Mutations in a nanobody designed against an SIS domain protein

A histidine was the only aromatic residue in the modelled binding site on the SIS domain-containing protein of Lactobacillus helveticus. It lay on a helical surface where acidic side chains bordered a patch of valine, threonine and leucine. All structures and outcomes reported here were computed rather than measured, and real binding may differ.

Target sequence: MLAAKRVYLFGVGHSGESAKDYEKTWLRIGLVAHAETDPHLQVQIATLLGEGDVVIGLSLSGHTRDTYDSLELAKDNGAKIITISNDLNSPISQLGDARLQTAVGEFINIGSVSGQVSQLYLCDVLA

Starting nanobody: EVQLVESGGGVVQPGGSLRLSCVASRIIDDYTVMAWYRQTPGNQRDWLATIAGEDIQNYADSVKGRFTVSRDNAKNTVYLQMNSLRPEDTALYYCRDYRPSYWGQGTLVTVSS

Backbone model:
């Protein structure tokens, strides 16, 4: 039996609202991901994740400390990390096994990002 | 403001055991997520073990089966029991609190004959 691949979206504040928008948008195209915007719950979830699981971290600046710590914990436990930010050289982006960039101060390229995430998800499942 | 104080480090022979303690200045409970790391000179800190929730304990492959993380909430303390110690376990050992995000100062473990 394939182990269920769990996919989470972590973000806080405005990035948390974008995470919820991605959750809804992706459900319409068959990608099931859970957006978690409470930093305390993020670290609890991260302790339950491991190999085969994916966390997508949203931080526009790439410097959001709560998001960094949640992603690092998930990565240490073996989850694959996808990062979405405006700065590919930021601390959060450096955690990413895949690093996606939004072109503006908002997450307005949802379609392009969704396509890239779909491809990464399929590759992780097959690998 | 949170302070974490590690203790219990020392010199031990190969095959020996040590128990490290990390005392937190805050109340720790079943929602607390804490971890142990170690560092050798010139290297990044290596994750070793995480303790969370009621019974969640995760270990790096390099220490699985030899190290055990545990918690005593009444004493605000997290422990690392280290058994079957090897020379490569020689390092500074740190505890880390994730929420709020803090690191301790470290306690030195030396494994040598």
């Amino acid at each position: 039996m394939l182990a269920a691949k769990r996919v989470y979206l972590f973000g806080v504040g405005h990035s948390g609202e974008s995470a919820k928008d991605y959750e809804k948008t992706w459900l319409r195209i068959g990608l099931v991901a859970h957006a978690e915007t409470d930093p305390h719950l993020q670290v609890q979830i991260a302790t339950l994740l491991g190999e085969g699981d994916v966390v997508i971290g949203l931080s526009l600046s790439g410097h959001t400390r709560d998001t960094y710590d949640s992603l690092e914990l998930a990565k240490d436990n073996g989850a694959k990390i996808i990062t979405i930010s405006n700065d590919l050289n930021s601390p959060i982006s450096q955690l990413g096994d895949a690093r996606l960039q939004t072109a503006v101060g908002e997450f307005i390229n949802i379609g392009s990002v969704s396509g890239q995430v779909s491809q990464l998800y399929l590759c992780d499942v097959l690998a | 403001e949170v302070q974490l104080v590690e203790s219990g480090g020392g010199v031990v022979q190969p095959g020996g055991s040590l128990r490290l303690s990390c005392v937190a200045s805050r109340i720790i409970d079943d929602y607390t997520v804490m971890a142990w790391y170690r560092q050798t000179p010139g290297n990044q800190r290596d994750w070793l073990a995480t303790i969370a929730g009621e019974d969640i304990q995760n270990y790096a492959d390099s220490v699985k089966g030899r190290f055990t993380v545990s918690r005593d909430n009444a004493k605000n303390t997290v422990y690392l029991q280290m058994n079957s110690l090897r020379p490569e376990d020689t390092a500074l050992y740190y505890c880390r609190d994730y929420r709020p995000s803090y690191w301790g100062q470290g306690t030195l473990v030396t494994v040598s004959s």

Residues were numbered sequentially along each chain, not by an antibody scheme. In the starting model, the binder's CDR3 faced the target's His40 and the acidic Asp66, Asp69 and Glu72. CDR1 and CDR2 lay along the target's Val43, Gln44, Thr47 and Leu48, while framework residues Tyr37 and Trp47 met its Asp76. Each variant was made from, and compared with, the best design up to that point, called the parent.

The first variant, Ser101→Glu, replaced a CDR3 serine that hydrogen-bonded to the target's Asp69. The mutation was computed to be strongly unfavorable, and the nanobody could no longer be placed reliably on the target. A longer, negatively charged side chain probably both forfeited the hydrogen bond and repelled the aspartate.

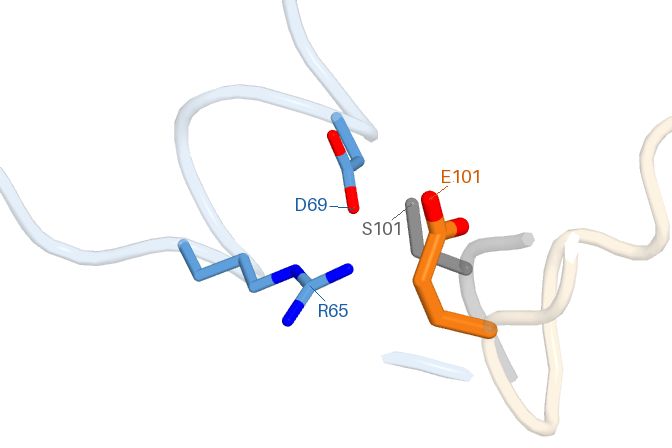
Ser101→Glu, with the old side chain in gray, the new one in orange and the target's Arg65 and Asp69 in blue. Each close-up shows one of several predicted models, with close polar atoms joined by dashes; the text follows the consensus of the predictions, so the two can differ.

Ile28→Leu in CDR1 was paired with Arg99→Tyr in CDR3. Ile28 had no stable target contact, whereas Arg99 formed salt bridges with the target's Asp66 and Asp69, hydrogen-bonded to Ser70 and the backbone of Pro39 and Asp66, and lay against Pro39, His40, Val43 and Asp66. The pair was computed to be unfavorable. Leu28 remained unengaged, and Tyr99 only rested on Pro39 and His40. The loss of arginine's polar network was the likelier cause, although this variant did not separate the mutations.

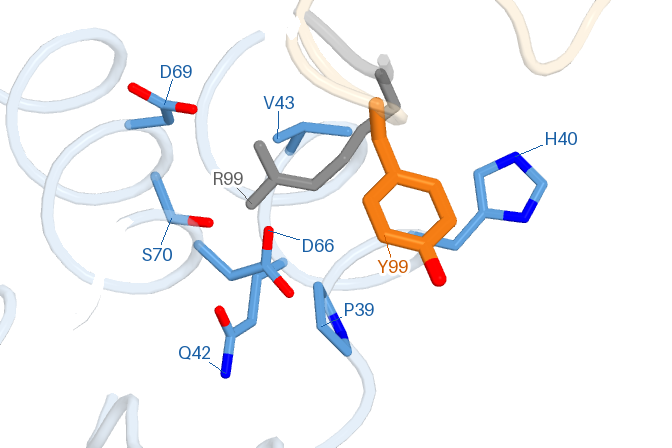
Arg99→Tyr among target residues including Pro39, His40, Asp66 and Asp69.

Tyr98→His altered the CDR3 ring that leaned on the target's Leu73. Its computed effect was strongly unfavorable, and no dependable bound arrangement emerged. Histidine, being smaller and more polar, may have covered the leucine too poorly.

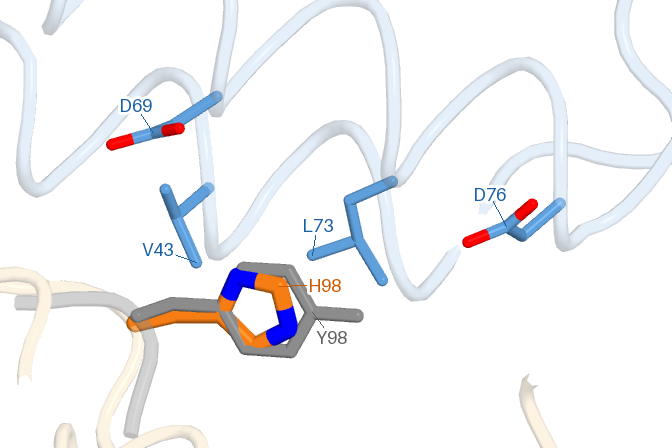
Tyr98→His beside the target's Val43, Asp69, Leu73 and Asp76.

The next variant combined Thr50→Ile in CDR2 with Arg99→His. Thr50 only grazed the target's Thr47, Leu73 and Asn77, while Arg99 held its network around Asp66 and Asp69. Together the mutations were computed to be highly unfavorable, leaving the binding mode uncertain. Histidine lacked arginine's reach and dependable charge, and isoleucine might have crowded its neighbors, but neither could be blamed individually.

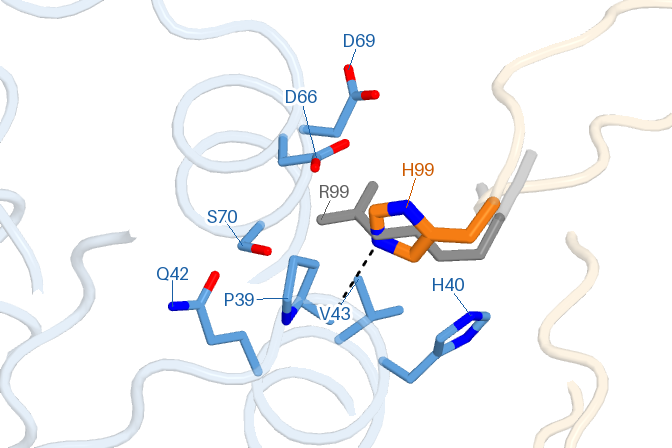
Arg99→His with nearby target residues, including Pro39, His40, Asp66 and Asp69.

Thr50→Val changed only the threonine that skimmed the target's Thr47, Leu73 and Asn77. This was computed to be favorable, and the variant became the parent. Val50 settled against Thr47 and Leu73. Elsewhere in the binder, Asn58 gained a hydrogen bond to Asn77 and Tyr98 reached Val43, although Val33 lost contact with Thr47. Exchanging a hydroxyl for a methyl group at nearly constant size probably suited this largely nonpolar patch.

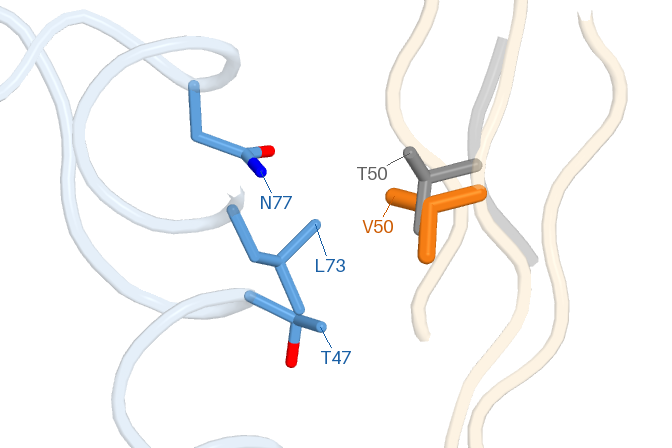
Thr50→Val facing the target's Thr47, Leu73 and Asn77.

Tyr31→Ser was then combined with Arg99→Tyr. Tyr31 in CDR1 made a backbone hydrogen bond to the target's Gln44, and Arg99 still bridged Asp66 and Asp69. The computed result was unfavorable. Ser31 preserved the backbone bond, but Tyr99 touched Pro39, His40 and Asp66 without any polar bonds, and the binder's Ser101 lost its bond to Asp69. These changes pointed to position 99, without excluding a contribution from position 31.

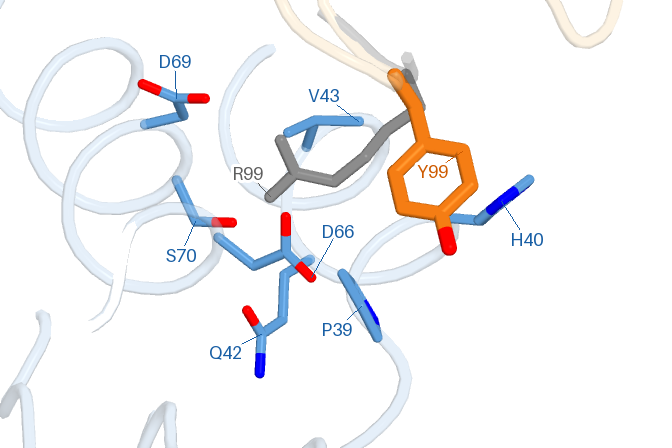
Arg99→Tyr near the target's Pro39, His40, Asp66, Asp69 and Ser70.

Another variant carried Tyr31→Thr and Gln57→Lys. Tyr31 bonded to the target's Gln44 through its backbone, and Gln57 in CDR2 had no persistent partner on the target. The combination was computed to be favorable, and both mutations were carried forward. Thr31 kept the same bond and Lys57 made no lasting contact, so the contacts did not explain the gain. Added positive charge might have complemented the acidic site, but neither mutation was tested alone.

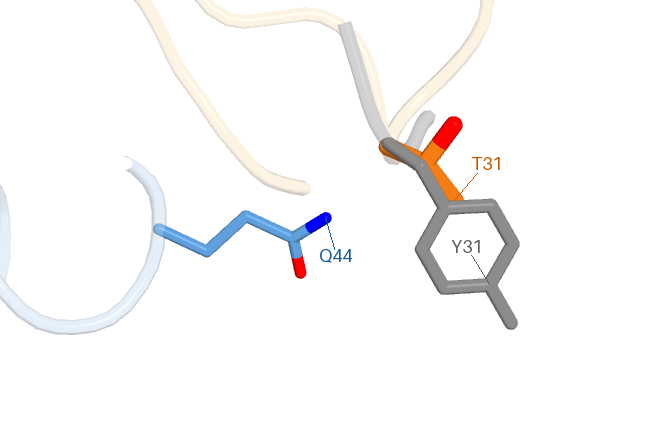
Tyr31→Thr next to the target's Gln44.

Ile28→Leu was made by itself, at the CDR1 position that lacked stable target contact. It was computed to be neutral and was not retained. Leucine was equally unengaged, which supported the inference that Arg99→Tyr had caused the decline when the two were paired.

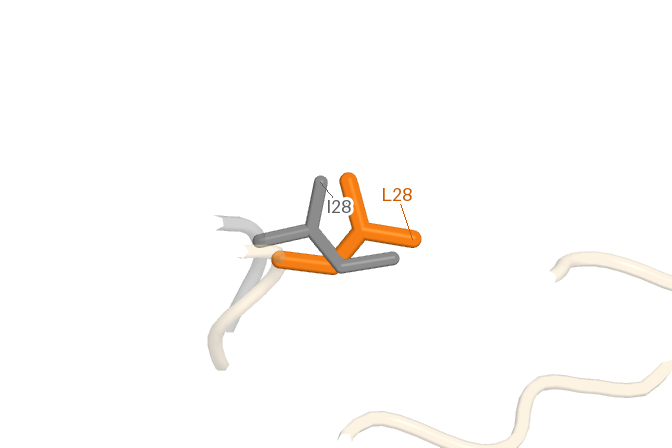
Ile28→Leu, with no target residue close enough to be drawn.

Val50→Thr and Ala52→Leu were introduced together in CDR2, where Val50 contacted the target's Thr47 and Leu73, and Ala52 contacted Thr47. The computed effect was roughly neutral, and the parent was kept. Leu52 spread over Gln44, Thr47 and Leu48, while Thr50 held only Leu73. The binder's Thr31 also lost its bond to Gln44, and Ile56 its contact with Thr47. Since valine had earlier outperformed threonine, a gain at position 52 may have offset a loss at position 50.

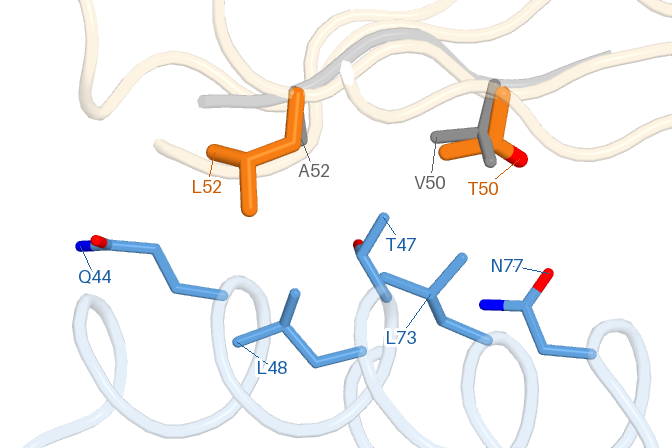
Val50→Thr and Ala52→Leu against the target's Gln44, Thr47, Leu48, Leu73 and Asn77.

Asn58→Thr replaced a CDR2 residue that lay against the target's Asn77 and hydrogen-bonded both to it and to the backbone of Thr47. This mutation was computed to be unfavorable. Thr58 maintained the Asn77 interactions but not the backbone bond, and the binder's Val33 took the place of Val50 in touching Thr47. The shorter reach of the branched side chain may have shifted how CDR2 sat on the target.

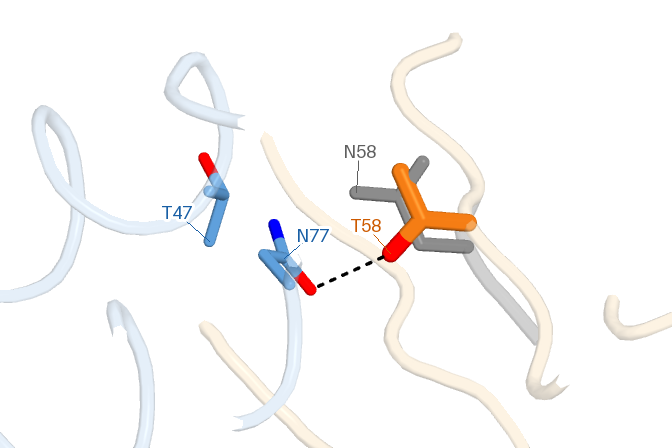
Asn58→Thr with the target's Thr47 and Asn77.

Ile56→Val shortened a CDR2 side chain that rested on the target's Thr47 and Leu48. Little change was computed, so isoleucine stayed. Val56 reached the same residues, suggesting that the extra carbon was dispensable. A new hydrogen bond from the binder's Ser101 to the target's Arg65 brought no evident net benefit.

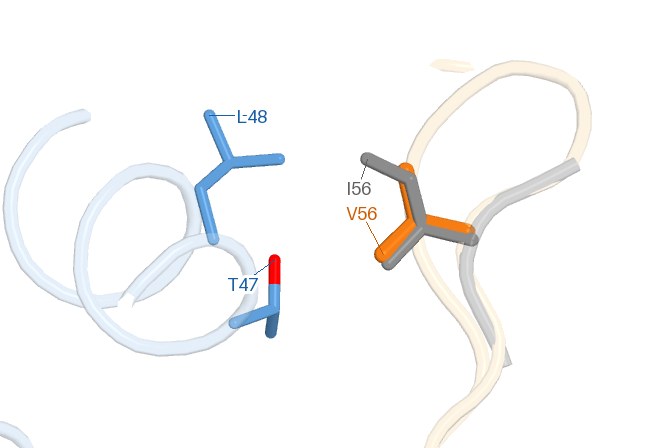
Ile56→Val alongside the target's Thr47 and Leu48.

Ala52→Leu, this time with Val50 in place, enlarged the small CDR2 residue touching the target's Thr47. The variant was computed to be favorable and became the parent. Leu52 covered both Gln44 and Thr47. In exchange, the binder's Thr31 lost its backbone bond to Gln44, Ile56 its contact with Thr47, and Asn58 its bond to the Thr47 backbone. Broader packing apparently outweighed these losses, which also suggested that the missing backbone bond did not fully explain the result for Asn58→Thr.

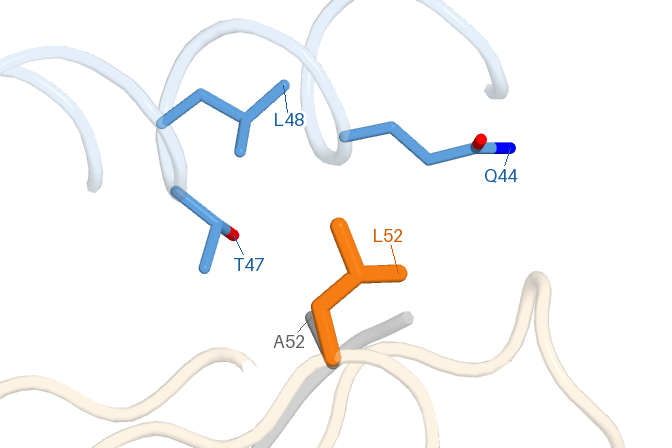
Ala52→Leu beside the target's Gln44, Thr47 and Leu48.

Arg96→Ser replaced the CDR3 arginine that formed salt bridges with the target's Asp69 and Glu72. The computed outcome was markedly unfavorable, with no reliable placement of the nanobody. Short and uncharged, serine presumably left these carboxylates without an important partner.

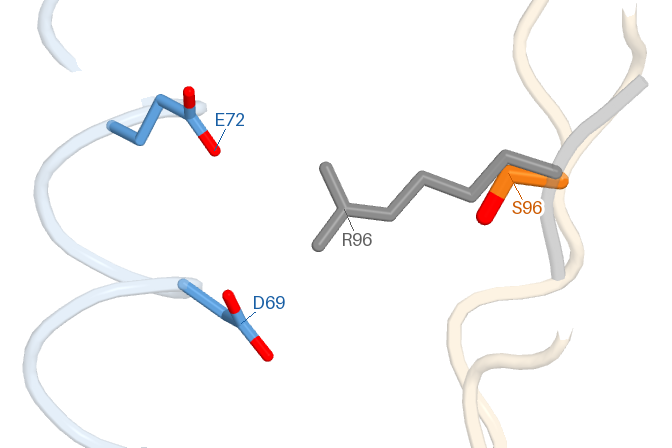
Arg96→Ser, laid onto the parent's pose, with the target's Asp69 and Glu72.

Val33→Ile in CDR1 accompanied Tyr98→Leu in CDR3. Both original residues touched the target's Val43, with Val33 also meeting Gln44 and Tyr98 meeting Leu73. This pair was computed to be strongly unfavorable, and the complex was too uncertain for contacts to be assigned. Both replacements were hydrophobic, so a mismatch in shape was plausible, at either position or both.

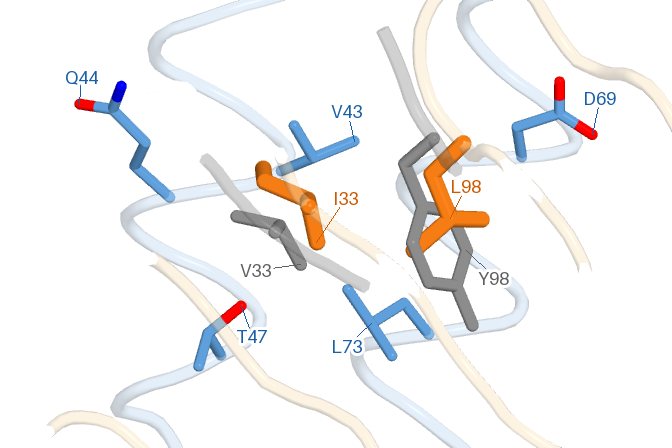
Val33→Ile and Tyr98→Leu with the target's Val43, Gln44, Thr47, Asp69 and Leu73.

Val50→Pro exchanged the valine seated on the target's Thr47 and Leu73. Proline was computed to be unfavorable. It retained only Thr47, and the binder's Ile56 came away from Leu48, although framework Trp47 picked up contact with Asn77. Reduced coverage of the target's leucines was a likely cause, perhaps compounded by proline's constraint on the backbone.

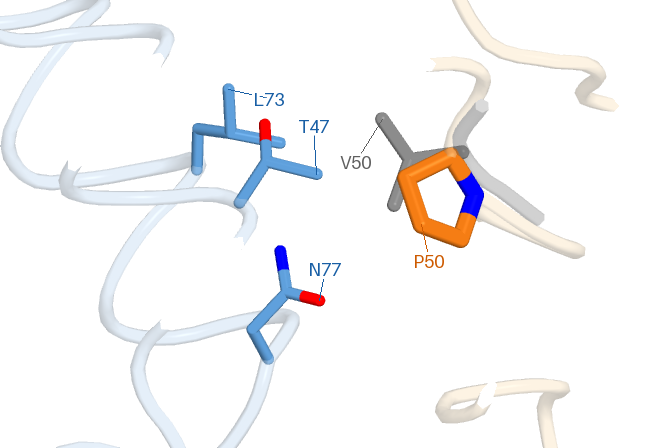
Val50→Pro near the target's Thr47, Leu73 and Asn77.

Val33→Ala trimmed the CDR1 side chain lying against the target's Val43 and Gln44. The effect was computed to be strongly unfavorable. Ala33 made only glancing contact with Val43 and Thr47, suggesting that valine's methyl groups had filled an important space in the interface.

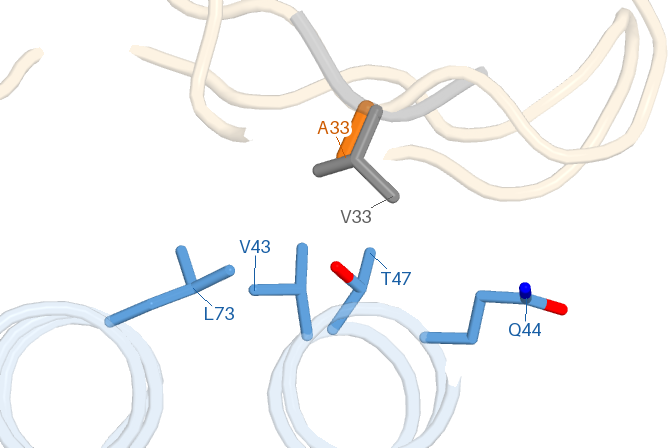
Val33→Ala facing the target's Val43, Gln44, Thr47 and Leu73.

Val50→Thr was next combined with Arg99→Tyr. In the parent, Val50 touched the target's Thr47 and Leu73, while Arg99 had a salt bridge to Asp69 along with its original hydrogen bonds and packing. The variant was computed to be unfavorable. Thr50 kept only Leu73 and Tyr99 only Pro39 and His40, although the binder's Asn58 regained its bond to the Thr47 backbone. Both mutations removed contacts, and both probably contributed.

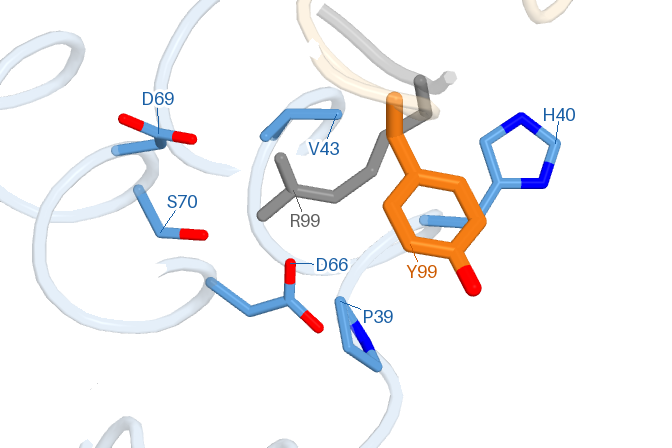
Arg99→Tyr amid the target's Pro39, His40, Val43, Asp66, Asp69 and Ser70.

Thr31→Ile changed a CDR1 residue that by then only brushed the target's Gln44. It was computed to be about neutral and was not adopted. Ile31 made firmer contact with Gln44, but extra packing at this position apparently added little.

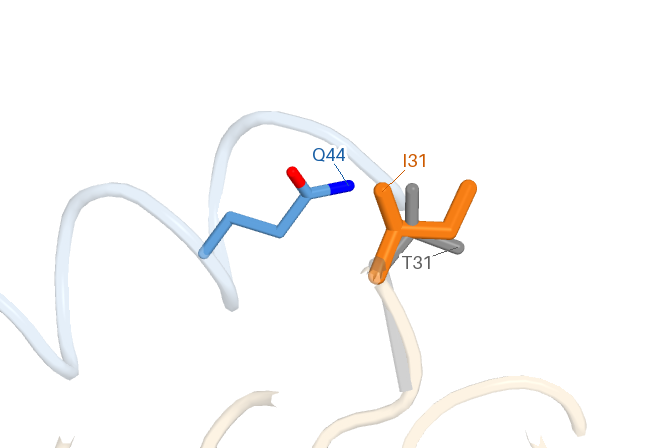
Thr31→Ile next to the target's Gln44.

The best design overall carried Tyr31→Thr, Thr50→Val, Ala52→Leu and Gln57→Lys. It was computed to be far more favorable than the starting nanobody, and its interface was predicted with moderate confidence.

Final nanobody: EVQLVESGGGVVQPGGSLRLSCVASRIIDDTTVMAWYRQTPGNQRDWLAVILGEDIKNYADSVKGRFTVSRDNAKNTVYLQMNSLRPEDTALYYCRDYRPSYWGQGTLVTVSS

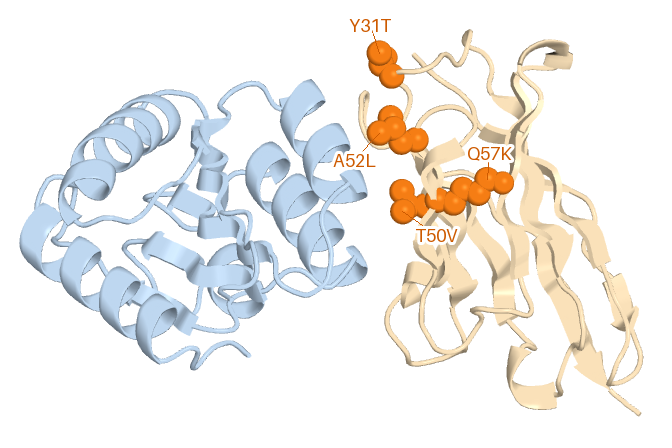
The final complex, with the target in pale blue, the binder in pale orange and the side chains that differ from the start as orange spheres.

The predictions favored a binder that met the target's acidic residues with long, positively charged side chains. In CDR3, Arg96 paired with Asp69 and Glu72, while Arg99 combined a salt bridge to Asp69 with hydrogen bonds and packing around Pro39, His40, Asp66 and Ser70. Over the less polar patch, they favored closely fitted side chains in the binder: Val33 and aromatic Tyr98 on Val43, Val50 on Thr47 and Leu73, and the larger Leu52 across Gln44 and Thr47. Isoleucine or valine at binder position 56 covered Leu48, while Asn58 and framework Trp47 met the target's Asn77 and Asp76, respectively. Binder positions 28 and 31 appeared more tolerant.

The predictions argued against an acidic residue at binder position 101, serine at 96, histidine at 98, alanine at 33, threonine at 58, and threonine or proline at 50. Every variant lacking Arg99 also fared worse, although each carried a second mutation. Overall, they favored keeping the charged CDR3 intact while improving the nonpolar fit of CDR2.